The target is the C-terminal (+)RNA virus helicase domain of TGBp1, the movement and silencing protein of White clover mosaic virus.

Target sequence: EITYRFGPNTCNLLNQAFQSNITSLVTQDNISFGSPYLVDPVGTILAFQPDTYLILCLHQAPFFKVSEVIGYQWPTVTLYLACKISEIPEEERHLLFIGLTRHTESLLILGPDAFDSSP

Starting minibinder sequence: SGLSPEQREYRELSRDGLRALDFQERQVVAEIQSPEWAARVSPAGRRRAIRDARELFAEYKARAARGLSANERRADFAEHRRRLKALLRRYRAQ

Structure prediction before any mutation:
Amino acid sequence: EITYRFGPNTCNLLNQAFQSNITSLVTQDNISFGSPYLVDPVGTILAFQPDTYLILCLHQAPFFKVSEVIGYQWPTVTLYLACKISEIPEEERHLLFIGLTRHTESLLILGPDAFDSSP
Amino acid sequence: SGLSPEQREYRELSRDGLRALDFQERQVVAEIQSPEWAARVSPAGRRRAIRDARELFAEYKARAARGLSANERRADFAEHRRRLKALLRRYRAQ
Repeated sequence: EITYRFGPNTCNLLNQAFQSNITSLVTQDNISFGSPYLVDPVGTILAFQPDTYLILCLHQAPFFKVSEVIGYQWPTVTLYLACKISEIPEEERHLLFIGLTRHTESLLILGPDAFDSSP
Repeated sequence: SGLSPEQREYRELSRDGLRALDFQERQVVAEIQSPEWAARVSPAGRRRAIRDARELFAEYKARAARGLSANERRADFAEHRRRLKALLRRYRAQ
């Protein structure tokens, strides 16, 4: 399957997370992972897990629930996750897919995937 | 307005706010104990960072237990976040 909506780094993440075979013809996009406790969000803030909502409300930061933004895109998106991508329950995986594909330029994932060392 | 009804409901701390703080504390401890931190911070440094982080959360919970206005809670939480970030950055720089 071929896409123009997002770049190869997003495709690699989606293919790994969803066992898909998406190829991008866009030259690149930026995906980064960060600690939600060391890294501030940038751009449009998205979440779908209740454990993250109260943290965002305590910051009084505007955010959207992922279910509310189907069909929208922004240049820069921050997605908060309460658990590792591999640990997201099956019933929430459609929301994960939507949250991972709302950016056109960069996606910052703030959650525990950042806690793993990566070579 | 940019806040959803759910966001407005959570804006003022409640019983659920203390549960959210417990979740945050567990996740901070998990981060300090992670391989990413082990690559940068000695075992002794990580043990000290955990002790200090737990103390910081205990201090915030004690302040939040007093009846604070919405503005006071917002300022107090912003300070807690600032101190937590500074603490984590300090230990990572050692």

All structures and binding changes described here are computational predictions, not experimental observations.

Scoring Q7E, A20V, E36V and K85R together suggests poorer binding than the starting design. Binder V20 reaches beyond target L54 to I55 and L58, but V36 lacks the backbone hydrogen bond that E36 makes with target F115. Binder R85 keeps the salt bridge to target D40 while leaving L38, and binder R81 loses its own bridge to D40. Position 7 stays off the interface. The lost polar contacts may outweigh the added packing, and the starting design remains the current lead.

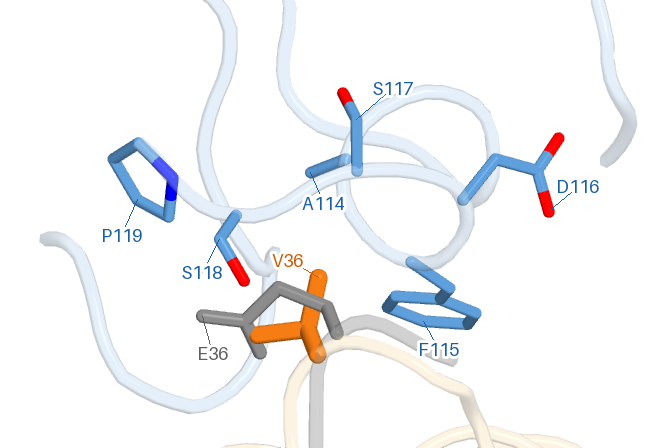
E36V beside target residues A114 to P119, with the old side chain in gray, the new one in orange and the target's residues in blue. Only one of the repeated predictions is pictured each time, with dashes for its possible hydrogen bonds; the text follows the consensus of the predictions, so the two can differ.

The single swap A30E is expected to strengthen the complex. In the binder's first helix, alanine only grazes target F115, whereas glutamate rests against it. The gain plausibly comes from reach, since even a charged side chain has methylene groups that can cover an aromatic ring. This variant becomes the current lead.

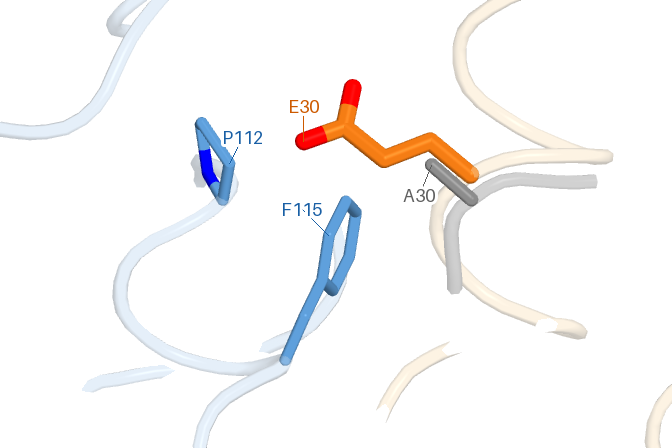
A30E with target P112 and F115.

If Q7I, A20V, S34I and F77Y are made, the binder is predicted to bind far worse. No reliable placement on the target emerges, so the new contacts are unknown. In the current lead, binder S34 hydrogen-bonds to the backbone of target F115, which an isoleucine side chain cannot do, and binder F77 lies against target L58 and H59. Either site could be disturbed, and none of the swaps is kept.

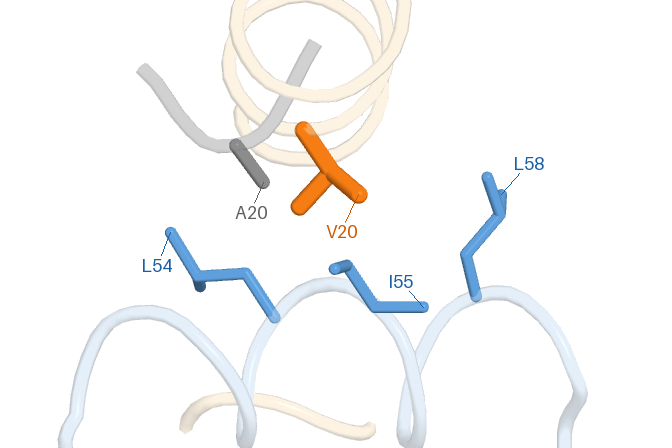
A20V with target L54, I55 and L58.

Relative to the current lead, Y10R, D16Q, E36V and R73M seem, in the model, to favor complex formation greatly. Binder position 10 gives up target L54 and C57, Q16 stays on L54, and M73 just brushes L58. V36 loses the backbone hydrogen bond to target F115 but still packs there, and touches D116 in place of S117.

Elsewhere, binder R81 trades its hydrogen bond to target H59 for bonds to the backbone of P36 and V39, and binder L84 meets target Y37. Removing a negative charge near target D116 may help, but E36V also appears in the poorer first variant, and no single swap can take the credit. All four are carried forward.

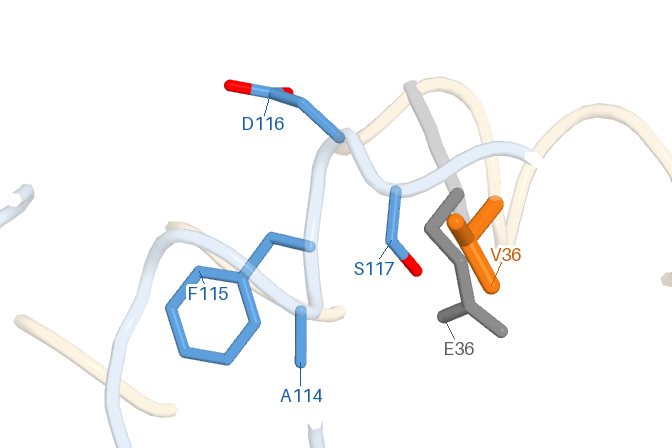
E36V with target A114, F115, D116 and S117.

Scoring R92L suggests slightly better binding. Near the end of the binder's fourth helix, arginine scarcely reaches target L38, while leucine settles against it, a nonpolar pairing that probably explains the small gain. Farther back along the helix, binder A70 and N71 acquire hydrogen bonds to target Q60. The swap joins the current lead.

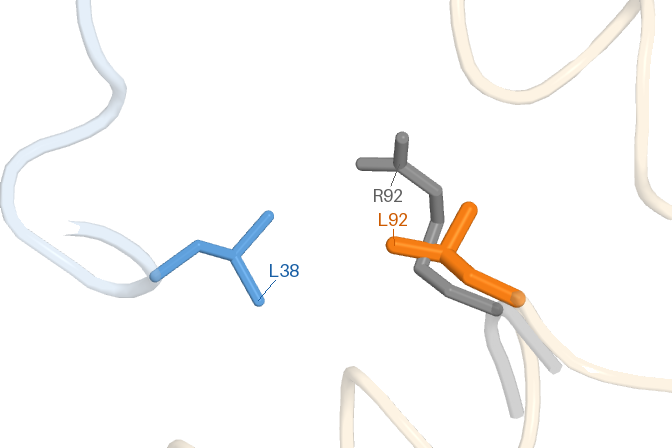
R92L with target L38.

L13M is expected to leave the complex about as stable as before. Leucine and methionine alike only skim target L58, so this first-helix position seems too peripheral for a more flexible side chain to matter. Contacts elsewhere are both gained and lost, and the current lead keeps L13.

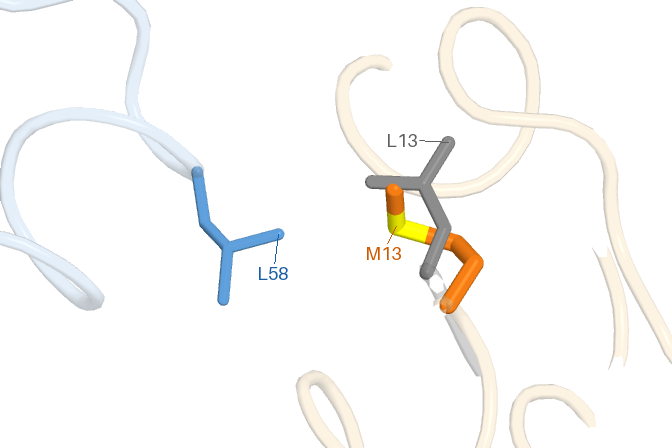
L13M with target L58.

With A78H, the binder is predicted to bind about equally well. Alanine in the fourth helix hardly meets target H59, whereas histidine packs against it and hydrogen-bonds to its backbone. Binder R81, however, loses its packing on that same residue, so one contact may simply replace another. The swap is not retained.

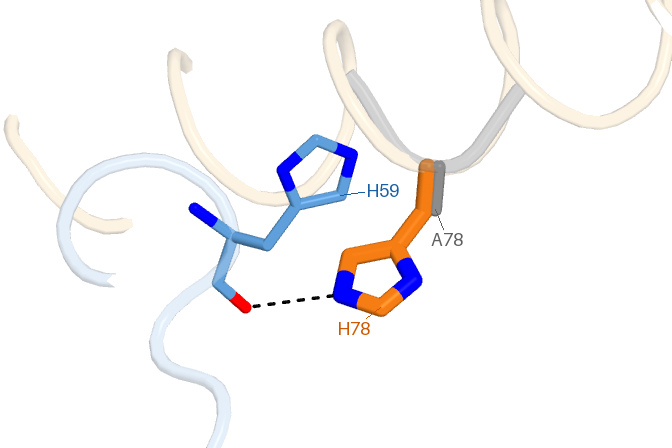
A78H with target H59.

Compared with the current lead, Q16W seems to leave modelled complex formation unaffected. The large ring extends the contact from target L54 to L58, but binder S34 loses its hydrogen bond to target F115, and binder R81 slips off target H59. These changes may cancel, and Q16 stays.

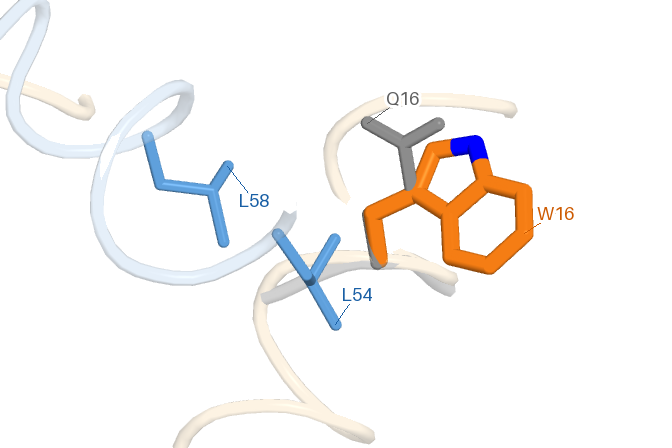
Q16W with target L54 and L58.

Scoring Q16M, V36T, R81T and L84F suggests essentially unchanged binding. Binder M16 spans target L54 and L58, and F84 sits on target Y37 as leucine does. T36 exchanges valine's packing for hydrogen bonds to the backbone of target F115 and S117 and a contact with P119. The short T81 hydrogen-bonds to target H59 but forfeits arginine's links to P36, V39 and D40. Gains may offset losses, and the current lead stands.

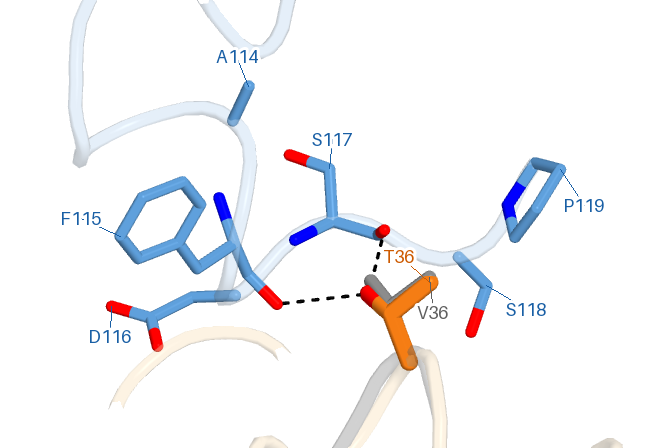
V36T with target residues A114 to P119.

Together, V28F, F77I, L88Y and R89Y are expected to weaken the complex severely, and no dependable bound arrangement is found. In the current lead, binder V28 and L88 both lie against target Y37, so larger rings could crowd that site. The variant also alters binder F77, on target L58 and H59, and binder R89, which hydrogen-bonds to the backbone of target L38. The cause cannot be isolated, and the set is dropped.

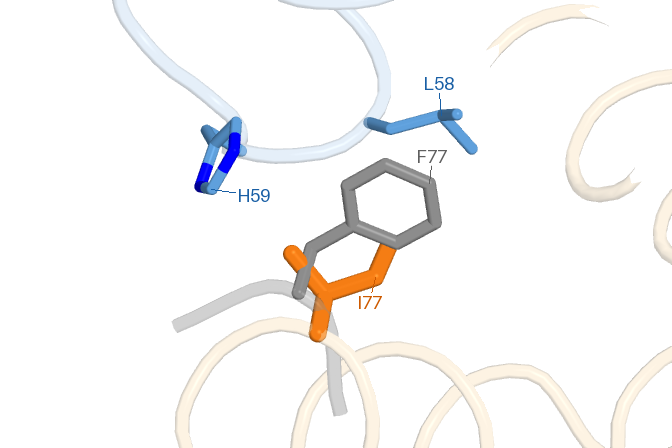
F77I with target L58 and H59.

If V36N is made, predicted binding stays about the same. Valine in the second helix packs against target F115, D116 and S117. Asparagine instead hydrogen-bonds to the backbone of A114, F115 and S117 and touches S118 and P119. This end of the target apparently accepts either a polar or a nonpolar partner, and the current lead keeps V36.

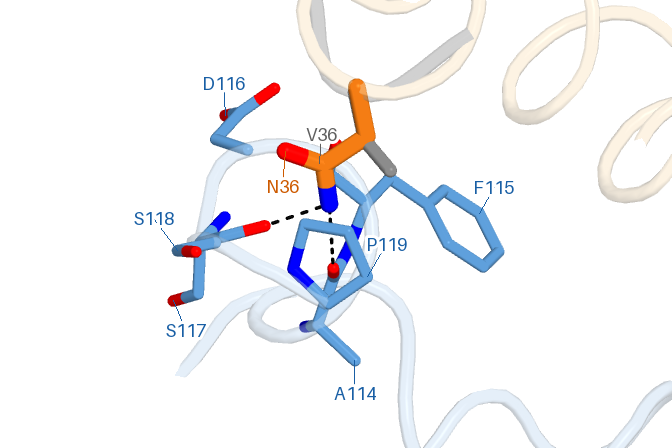
V36N with target residues A114 to P119.

Against the current lead, R81Y appears to make little difference to computed complex formation. Tyrosine replaces the salt bridge to target D40 with a hydrogen bond, keeps the bond to the V39 backbone, and exchanges contacts with P36 and H59 for packing on Y37. A positive charge thus seems dispensable when a ring and hydroxyl supply other contacts. The swap is not adopted.

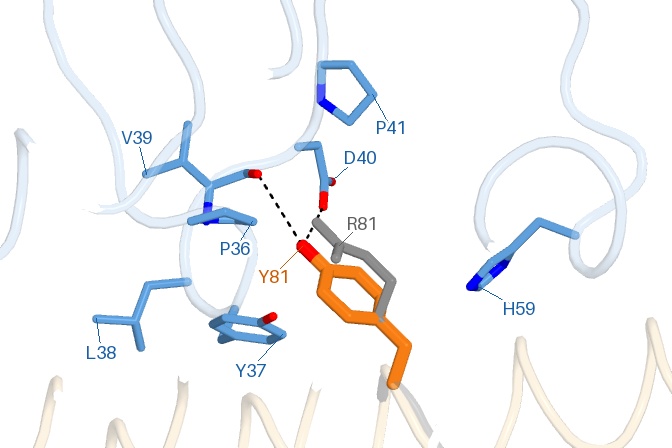
R81Y with target residues P36 to P41 and H59.

Scoring F77I alone suggests slightly poorer binding. Phenylalanine spans target L58 and H59, but the smaller isoleucine reaches only H59, and binder A70 and N71 lose their hydrogen bonds to target Q60. The ring probably helps seat the fourth helix, so F77 stays. This mild penalty also implies that F77I does not by itself explain the severe loss in the earlier variant containing it.

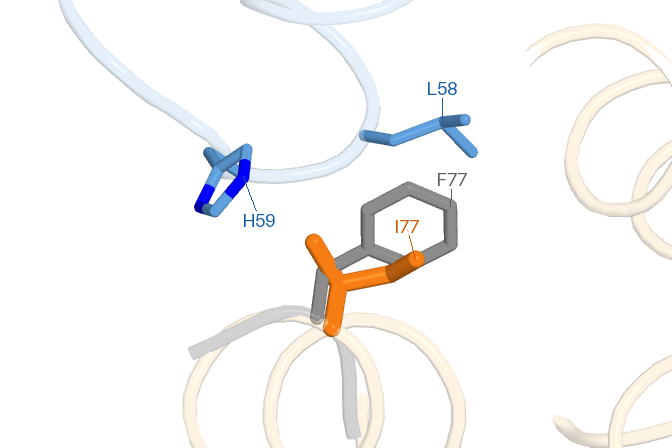
F77I beside target L58 and H59.

The combination of R15A, V36A, R74A and R90G is expected to leave the complex much as it is. Binder positions 15 and 90 have no lasting target contact before or after, and A74 still touches target H59 and Q60. A36 gives up valine's packing but forms a backbone hydrogen bond with target F115. The smaller side chains seem tolerated as a group, though they are not carried forward.

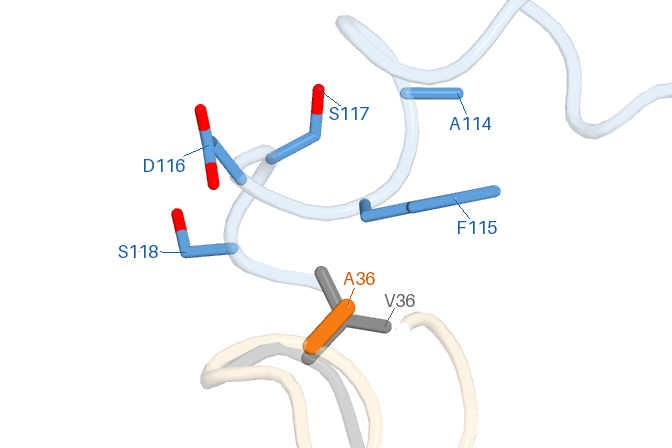
V36A with target residues A114 to S118.

If Q24F, S34W, N71H and F77S are made, the binder is predicted to bind far worse, with no trustworthy position on the target. In the current lead, binder Q24 fits against target Y37 and I55, S34 bonds to target F115, and N71 to target Q60. Bulky rings may not fit these places, while serine at binder position 77 removes the ring covering target L58 and H59. The effects cannot be separated, and the variant is set aside.

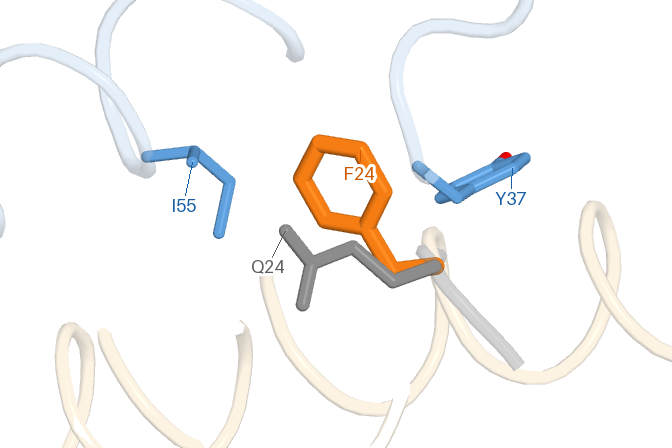
Q24F with target Y37 and I55.

The best design overall carries Y10R, D16Q, A30E, E36V, R73M and R92L, and is predicted to bind far better than the start.

Final sequence: SGLSPEQRERRELSRQGLRALDFQERQVVEEIQSPVWAARVSPAGRRRAIRDARELFAEYKARAARGLSANEMRADFAEHRRRLKALLRRYLAQ

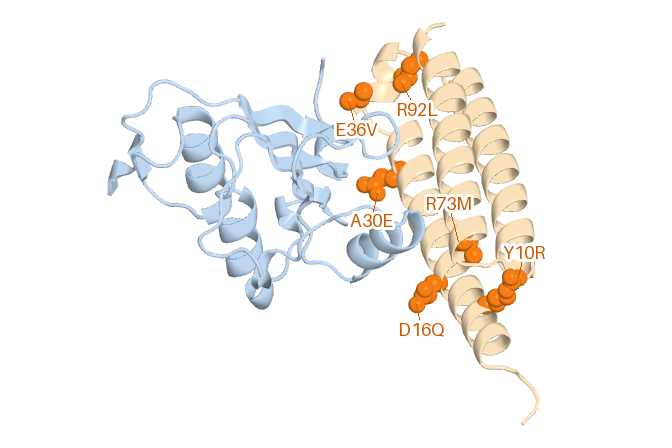
The whole final complex, with the target in pale blue, the binder in pale orange and the side chains that differ from the start as orange spheres.

The predictions favor a binder that covers the target's nonpolar side chains and places hydrogen bonds around them. Binder A20, F23 and F77 cover the target helix bearing L54, I55, L58 and H59, with phenylalanine slightly preferred to isoleucine at 77. Binder Q24, Q27, V28, L84 and L88 surround target Y37, and leucine at 92 adds a little against target L38. Target F115 is met by binder E31, the small hydrogen-bonding S34 and position 30, where glutamate's reach is favored over alanine. Binder R19 forms a salt bridge with target D51, as R81 and K85 do with target D40.

There is latitude at binder position 36, where several small or medium uncharged residues fare alike, and at 81, where tyrosine can stand in for arginine. Extra bulk at 16 or 78 brings no predicted benefit. The combinations to avoid are those that alter F77 while enlarging S34 or the binder residues facing target Y37 at 24, 28 and 88. Every severe predicted loss has this pattern, although the share of each swap remains unresolved.